# Side-chain changes in a nanobody against UbiX

The target is the flavin prenyltransferase UbiX from the Terrabacteria group, and the binder is a 117-residue nanobody.

Target sequence: MDSDRNRREEMRIIAGVTGATGVIMSYYLLKALKSIEGCEVYLILSDGAKLTWELESSIPLEEMVELADHVYDERDLAAPVSSGSFVTDGMIVLPCSMKTLAGIASGYAENLIVRAADVCMKEGRKVVLVPREMPFGKIHIRNMKEASELGCVIVPPVLTFYNSPGTIEDMINHIVGKILLQFGISYDKFIPWTGEPEKKC

Starting nanobody: EVQLVESGGGLVQPGRSLTLSCAASGFTVSKYLMGWYRQAPGKQRELVAAILYETIGYADSVKGRFTISRDNAKNSIYLQMNSLRPEDTALYYCAAKNLKRLSDFYWGQGTQVTVSS

This is the structural model for those sequences.
């Protein structure tokens, strides 16, 4: 496939969701992506993500899954996203578990999420990882360094307050906005830092 | 016809152990998301432990005390509950979710666990 396909008209984003706290952030990511005309979303759910969703979320998993255009199980290694000939604009892993981070950093592509990330990296496509763990261990930090050296963008799900969040949703949408910015996508619920033009004393 | 039958509930003293069993029929437990839920009086039902293929998850309140397991030959799941506390008192349900038909949840009738001195 031509790597210069229809950038201005159509977009294909792989969304990998793995088992770490805050899987609800993937719901807000998918809502944001669905609002983008011409954006096709290829969702991959790990077993850990499904279990974490059931443990943390009051929203039925089906509502999140329905936001995606295509849905794959992490064991489906025959899925189109496992092949470099299936052209995409890149991948987001949100949340990125320490297991998935290790697989990506080491090239151990045991499942479709790690395989799709590997394909994106070797094809020069953007991979954004949203690692979630607290505290980070020494090996977790090493794996983030290795993933970054392989070309992944590490976007940790940190809280911000300069955007005057009034709700948890506002905080999550800010994180989503930072992720989408990596793909050059404007998100109307993202409030970028521009200085302090109206700051009160 | 899908059926889930829990057993093993009862009255136990704090600090003691209990094993819950759930026998399934009408489907293969190894292919479903299987879980134990509990509902205490006046509270919402909550997931306690779940198993999907090789992946196991626990609620924070039970980590290190409870263990879920699966026996494919008996088409059953179990919940080993150690170091029981009064706040573990609840009606415990076995549940199965068909990941191919996302609207399908199957529930057992529940087994009562009461932890009191």
């Amino acid at each position: 496939m031509d790597s210069d396909r229809n950038r201005r008209e159509e977009m294909r984003i792989i969304a990998g969701v793995t088992g770490a706290t805050g899987v609800i952030m993937s719901y807000y990511l998918l809502k944001a992506l669905k609002s983008i005309e011409g954006c096709e979303v290829y969702l991959i759910l790990s077993d850990g993500a499904k279990l974490t969703w059931e443990l943390e979320s009051s929203i039925p998993l089906e509502e999140m899954v329905e936001l995606a255009d295509h849905v794959y199980d992490e064991r489906d290694l025959a899925a189109p996203v496992s092949s470099g000939s299936f052209v995409t604009d890149g991948m987001i892993v949100l949340p990125c578990s320490m297991k998935t981070l290790a697989g990506i950093a080491s090239g151990y592509a045991e499942n479709l999420i790690v395989r799709a990330a590997d394909v994106c990296m070797k094809e020069g496509r953007k991979v954004v990882l949203v690692p979630r763990e607290m505290p980070f261990g020494k090996i977790h930090i090493r794996n983030m360094k290795e993933a970054s050296e392989l070309g992944c963008v590490i976007v940790p799900p940190v809280l911000t307050f300069y955007n005057s969040p009034g709700t948890i949703e506002d905080m999550i949408n800010h994180i989503v906005g930072k992720i989408l910015l990596q793909f050059g996508i404007s998100y109307d619920k993202f409030i970028p830092w521009t200085g302090e033009p109206e700051k009160k004393c | 016809e899908v059926q889930l039958v829990e057993s093993g509930g009862g009255l136990v003293q704090p600090g003691r152990s209990l094993t819950l069993s759930c026998a399934a029929s009408g489907f293969t437990v190894s292919k479903y998301l299987m879980g134990w839920y509990r509902q205490a009086p006046g509270k919402q039902r909550e997931l306690v432990a779940a198993i999907l293929y090789e992946t196991i998850g626990y609620a924070d309140s039970v980590k290190g005390r409870f263990t879920i397991s699966r026996d494919n030959a008996k088409n059953s799941i179990y919940l080993q509950m150690n170091s029981l506390r009064p706040e573990d008192t609840a009606l415990y349900y076995c549940a199965a979710k068909n990941l191919k038909r996302l609207s399908d949840f199957y529930w057992g009738q529940g087994t009562q666990v009461t932890v009191s001195s």

The structures and binding effects described here are all computed, and none has been measured. Residues are numbered sequentially along each chain, without an antibody numbering scheme.

The site is mostly helical. On the target, Leu51 and Leu55 offer a hydrophobic patch among the charged Asp47, Lys50, Glu54 and Glu62. Further along the chain come Asp73, in a strand, and Arg75 and Asp76, in a loop.

In the starting nanobody, Leu33 of the first binding loop, CDR1, rests on target Leu51, and framework Leu47 meets target Glu54 and Leu55. CDR2 covers target Asp47, Lys50, Leu51 and Arg75, while CDR3 reaches Lys50, Glu54 and Glu62. Each variant is made from, and compared with, the parent, meaning the best design so far.

## L52T

L52T on the binder: predicted binding goes down against the parent. Leu52, in CDR2, lies against target Asp47, Lys50 and Leu51. With threonine there, the complex cannot be modelled reliably, so there are no new contacts to inspect. A shorter, more polar side chain probably covers the target leucine and the hydrocarbon stem of the lysine less well. Leu52 stays.

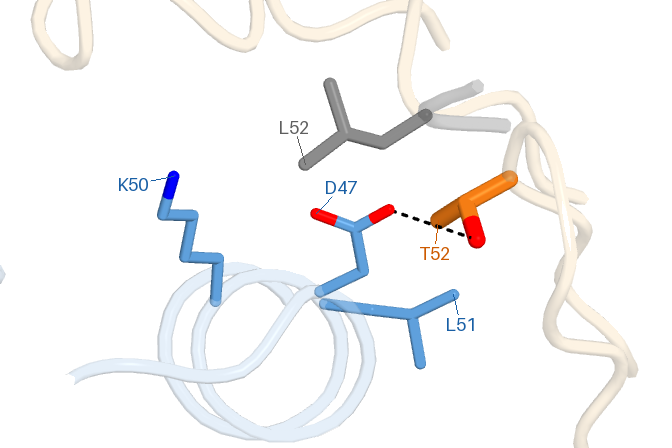
L52T beside target Asp47, Lys50 and Leu51, with the old side chain in gray, the new one in orange and target residues in blue. These views use one predicted model apiece and draw its polar contacts as dashes; only those that persist from model to model count as bonds in the text.

## I51V

Let's talk about I51V. It is predicted to leave binding about the same. Whether isoleucine or valine, this CDR2 residue only grazes target Leu51, so trimming one carbon plausibly costs the interface little. The parent keeps Ile51.

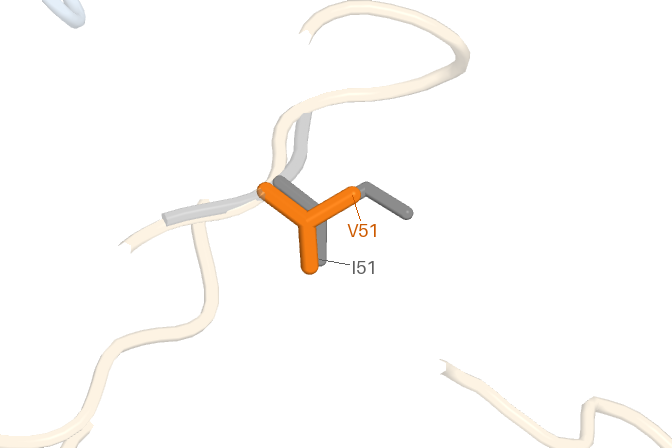
I51V, with no target residue near enough to be drawn.

## L99M

According to the structural model, L99M greatly increases binding to the target. This CDR3 residue rests against target Lys50 both before and after, so the contacts alone do not explain the gain. Methionine is unbranched and more flexible than leucine, and it may fit more closely along the lysine's stem. This variant becomes the parent.

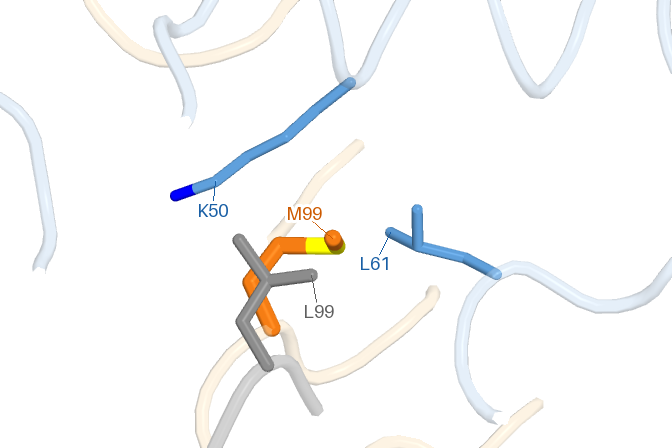
L99M with target Lys50 and Leu61.

## K97T

Summary for K97T: a large setback in predicted binding. In the parent, Lys97 of CDR3 forms a salt bridge, a pairing of opposite charges, with target Glu54. The threonine variant has no trustworthy placement on the target. Threonine lacks both the charge and the reach of lysine, which likely matters on so acidic a surface. Lys97 is retained.

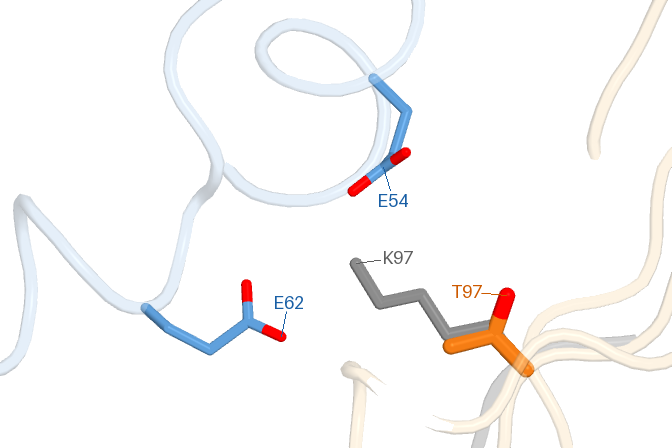
K97T laid onto the parent's pose, with target Glu54 and Glu62.

## L102H

Relative to the parent, L102H is predicted to strongly disfavor complex formation. Leu102 in CDR3 sits against target Glu62, whereas histidine hardly reaches that residue. Even a glutamate has methylene groups on which a leucine can rest, and a flat, polar ring may be a poor substitute. The parent is unchanged.

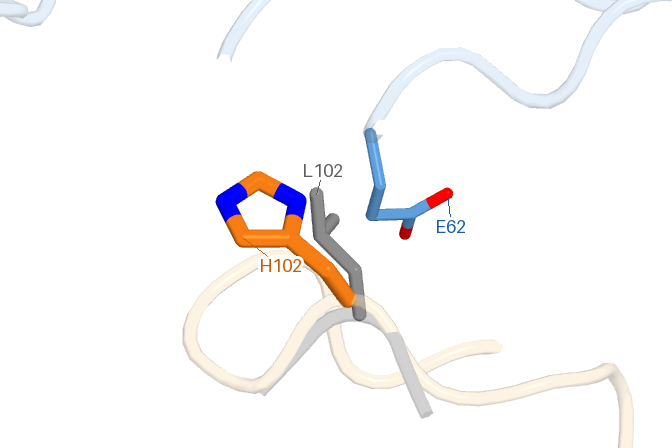
L102H with target Glu62.

## L102R

L102R on the binder: predicted binding falls far below the parent's. Arginine keeps the contact with target Glu62 and adds a salt bridge to target Glu66, while binder Phe105 comes to rest on target Glu54. These added contacts do not account for the loss. Taken with the histidine variant, the result suggests that position 102 suits a compact, nonpolar side chain, and that a new charge pair may not repay the cost of shedding water. Leu102 stays.

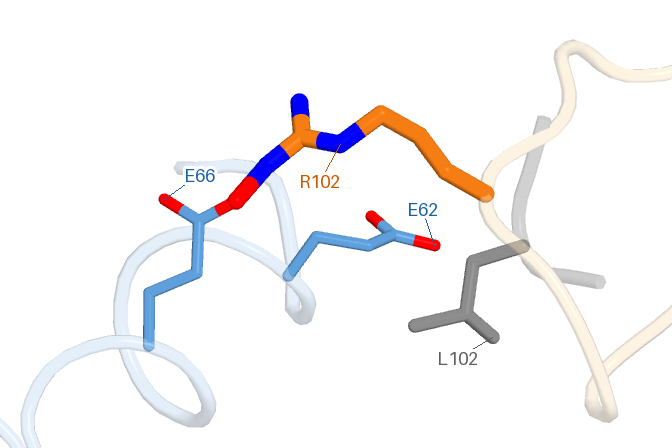
L102R with target Glu62 and Glu66.

## K100R

Let's talk about K100R. It is expected to help binding to the target. Lys100 in CDR3 has no consistent partner, but arginine lies against target Asp73 and forms salt bridges with Asp73 and Asp76. Its broad guanidinium group can donate hydrogen bonds in several directions, which suits neighboring carboxylates. It also approaches the positive charge of target Arg75, a repulsion that the new pairings apparently outweigh. Arg100 is carried forward.

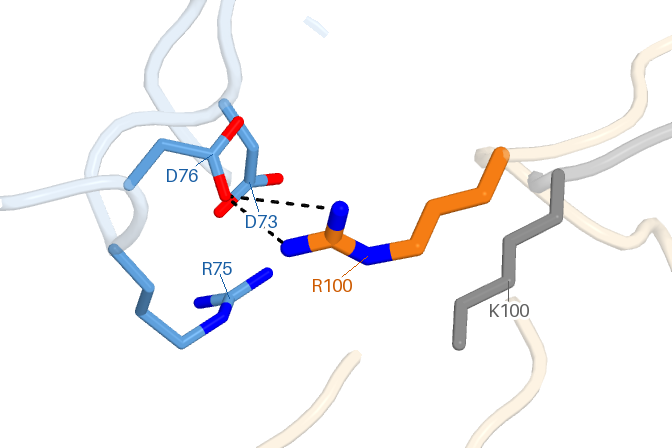
K100R with target Asp73, Arg75 and Asp76.

## T55W

According to the structural model, T55W sharply decreases binding. Thr55 in CDR2 touches target Asp47 and Leu51, while tryptophan meets target Asp47, Gly48 and Lys99. Elsewhere, binder Leu33 and Phe105 pick up target Glu54, and binder Tyr53 picks up target Asp47.

However, neither position 55 nor binder Leu52 now rests on target Leu51. The bulky ring seems to lever CDR2 off the hydrophobic patch, a loss for which contacts around the edge would be poor compensation. Thr55 is kept.

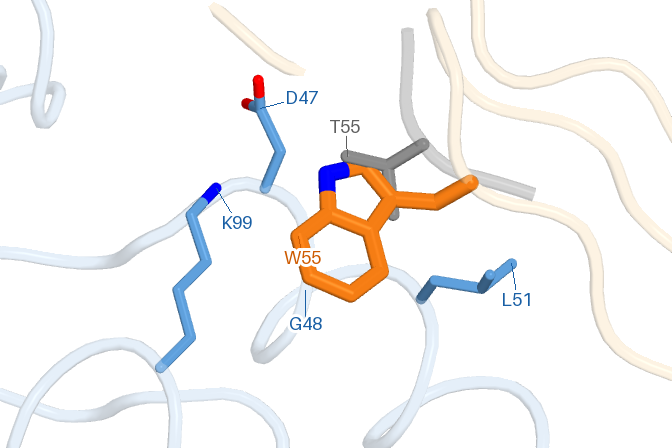
T55W with target Asp47, Gly48, Leu51 and Lys99.

## K97R

Summary for K97R: a large predicted setback. In the current parent, Lys97 forms salt bridges with target Glu54 and Glu62. Arginine preserves them, and binder Tyr53 gains contact with target Asp47, so the contacts offer no explanation. Since threonine also fares badly, the position may need lysine's slender shape as well as its charge. The same swap is favorable at position 100, which shows how much a conservative change depends on its surroundings. Lys97 stays.

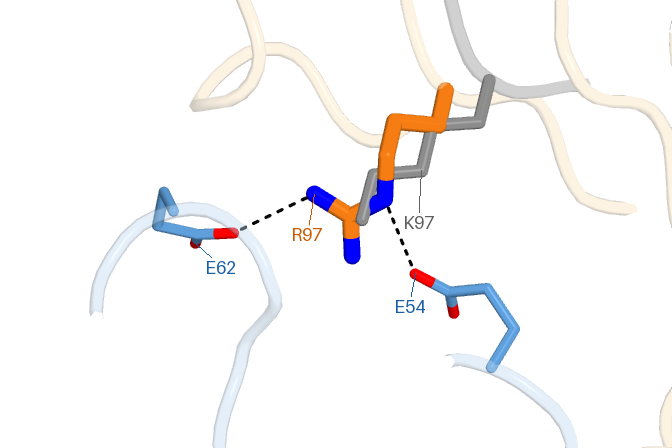
K97R with target Glu54 and Glu62.

## Y53H

Relative to the parent, Y53H seems to favor complex formation in the model. Tyr53 in CDR2 leans on target Arg75. Histidine lies against both Arg75 and Asp47 of the target and forms hydrogen bonds with them. Its smaller ring has nitrogens that can donate and accept, a plausible match for a spot between an acid and a base. This variant is the new parent.

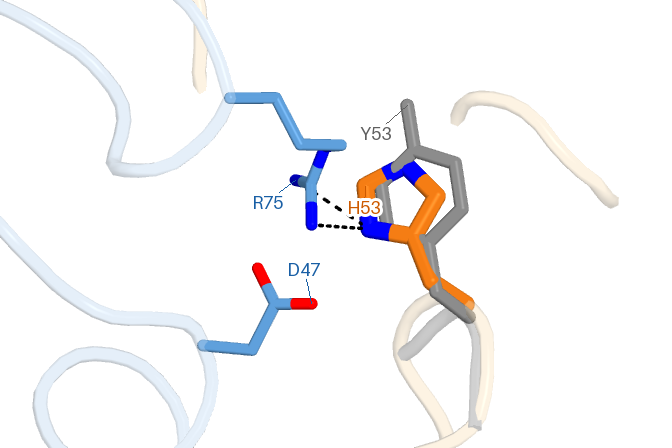
Y53H with target Asp47 and Arg75.

## Y58F and A59L

Y58F and A59L together on the binder: predicted binding is about level with the parent's. Both CDR2 positions merely brush target Leu55, before and after. Binder Lys97 gains a packing contact with target Glu54, with no evident benefit. The two positions look peripheral, although opposing effects could cancel in a paired change. Neither is carried forward.

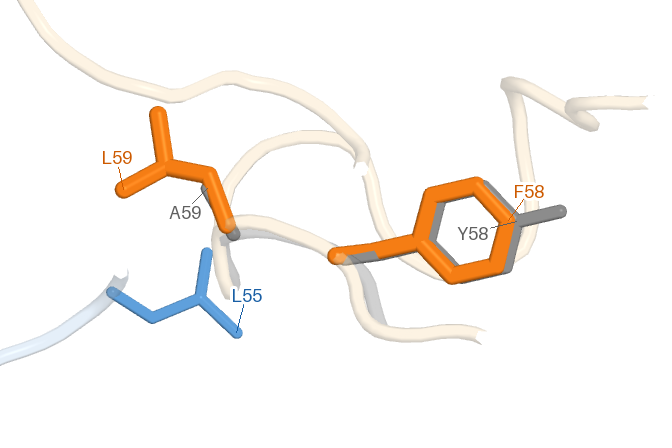
Y58F and A59L with target Leu55.

## L33Y and I56N

Let's talk about L33Y and I56N. Together they are predicted to help binding. In CDR1, tyrosine keeps the contact that Leu33 makes with target Leu51 and extends to target Glu54. In CDR2, position 56 only skims target Leu51 as either residue.

The surroundings adjust as well. Binder Met99 now touches target Glu54, and binder Arg100 is again close to the like charge of target Arg75. Binder Thr55 leaves target Asp47, and binder Lys97 loses its salt bridge to target Glu54. Wider coverage of the helix by the aromatic ring is a reasonable guess at the cause, but neither change is tested alone, so the credit belongs to the pair. Both enter the parent.

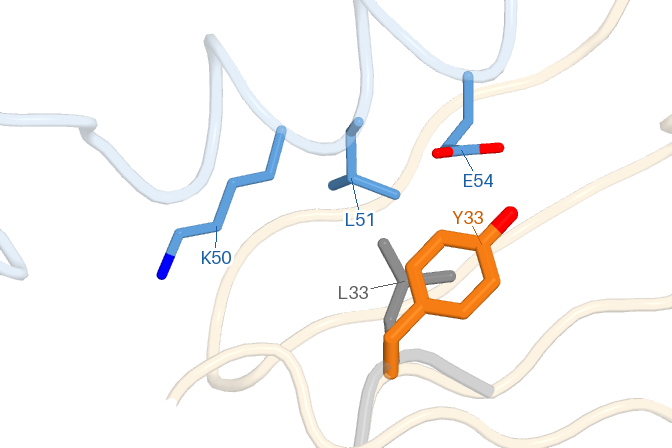
L33Y with target Lys50, Leu51 and Glu54.

## R100H

According to the structural model, R100H decreases binding. The parent's Arg100 rests on target Asp73 and pairs with target Asp76, while histidine makes no lasting contact. Relief from the nearby charge of target Arg75 does not appear to make up for this. Histidine is short and mostly neutral, and lysine also fails to engage here, so arginine's reach and its broad charged tip probably both matter. Arg100 remains.

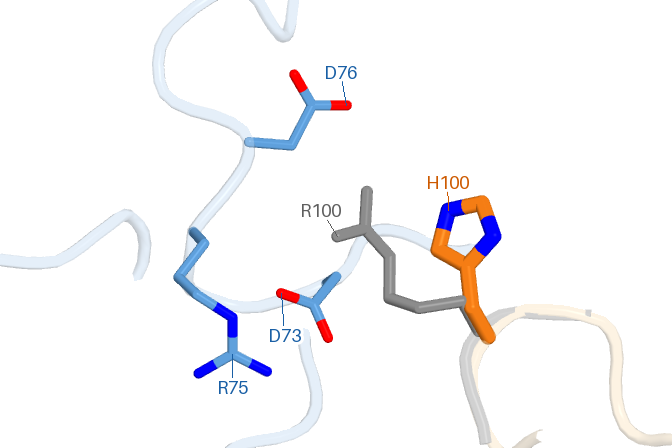
R100H with target Asp73, Arg75 and Asp76.

## G57V

Summary for G57V: a severe setback in computed binding. Gly57 in CDR2 makes only glancing contact with target Leu51 and Leu55, yet the valine variant yields no dependable complex. Glycine may leave room for those leucines, or permit a backbone shape that a branched residue resists. Light contact does not always mean that a position is free to vary. Gly57 stays.

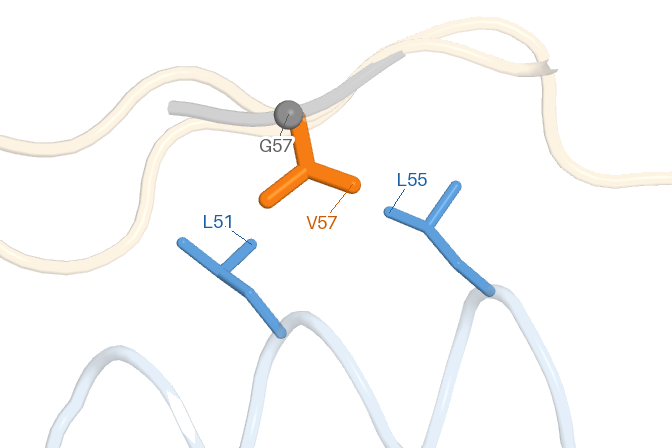
G57V laid onto the parent's pose, with target Leu51 and Leu55.

## L52N

Relative to the parent, L52N is expected to strongly disfavor complex formation. Leu52 still lies across target Asp47, Lys50 and Leu51 in the parent, and the model cannot place the asparagine variant with confidence. Asparagine is close to leucine in size but polar. Together with L52T, this points to a need for hydrophobic surface here. The parent keeps Leu52.

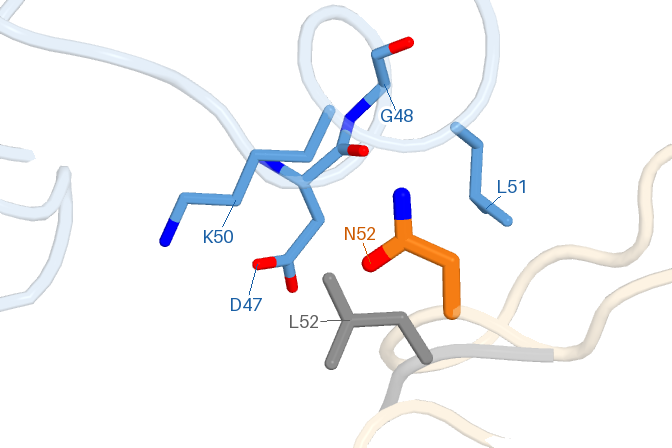
L52N laid onto the parent's pose, with target Asp47, Gly48, Lys50 and Leu51.

## G57I

G57I on the binder: predicted binding drops steeply from the parent's. Glycine sits at the fringe of target Leu51 and Leu55, and isoleucine, like valine, leaves the bound arrangement uncertain. A hydrophobic side chain might seem a natural partner for leucines, but crowding or backbone strain would fit both results. Gly57 is retained.

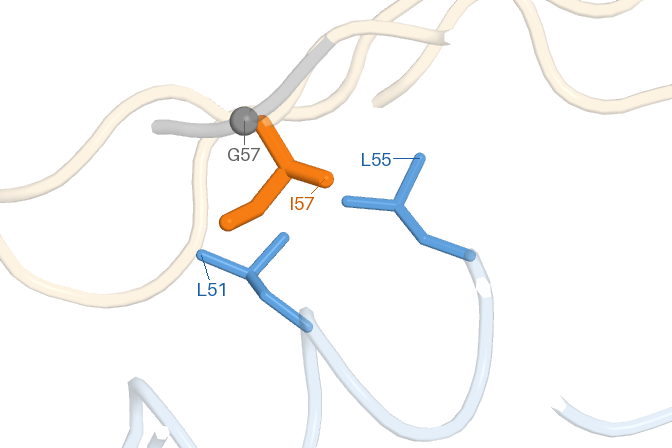
G57I laid onto the parent's pose, with target Leu51 and Leu55.

## The resulting nanobody

The best design of the series carries L33Y, Y53H, I56N, L99M and K100R. Its predicted binding is far better than that of the starting nanobody, and its interface is modelled with confidence.

Final sequence: EVQLVESGGGLVQPGRSLTLSCAASGFTVSKYYMGWYRQAPGKQRELVAAILHETNGYADSVKGRFTISRDNAKNSIYLQMNSLRPEDTALYYCAAKNMRRLSDFYWGQGTQVTVSS

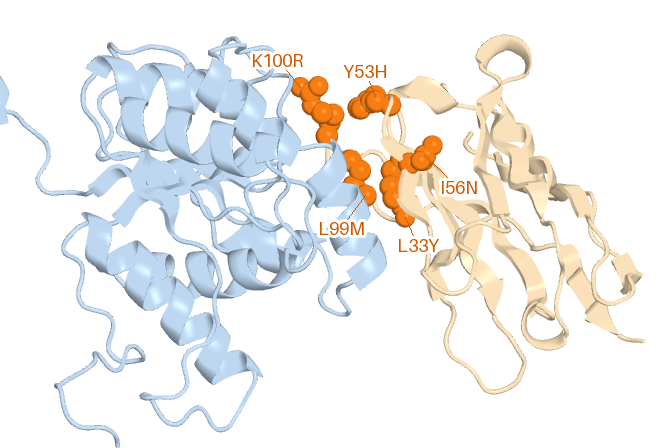
The whole final complex, with the target in pale blue, the binder in pale orange and the side chains that differ from the start as orange spheres.

## What this target wants from a binder

The predictions favor close, largely nonpolar coverage of the target helix around Lys50, Leu51, Glu54 and Leu55. On the binder, that means leucine at 52, methionine at 99 and a small residue such as threonine at 55, along with Tyr33, which is favored in combination with Asn56. Framework Leu47 also covers this helix, though it is never varied. Binder Leu102 extends the packing to target Glu62 and Val65.

Around this core, the predictions favor particular polar side chains. Binder His53 hydrogen-bonds to target Asp47 and Arg75, binder Arg100 engages target Asp73 and Asp76, and binder Lys97 pairs with target Glu62. The changes tried at binder positions 51, 58 and 59 make little predicted difference.

The models argue against polar replacements for binder Leu52 or Leu102, a bulky ring at 55, branched side chains at 57, histidine at 100, and threonine or arginine at 97. Extra contacts alone are a poor guide on this surface: the predictions favor side chains that match their site in size, shape and polarity while keeping target Leu51 covered.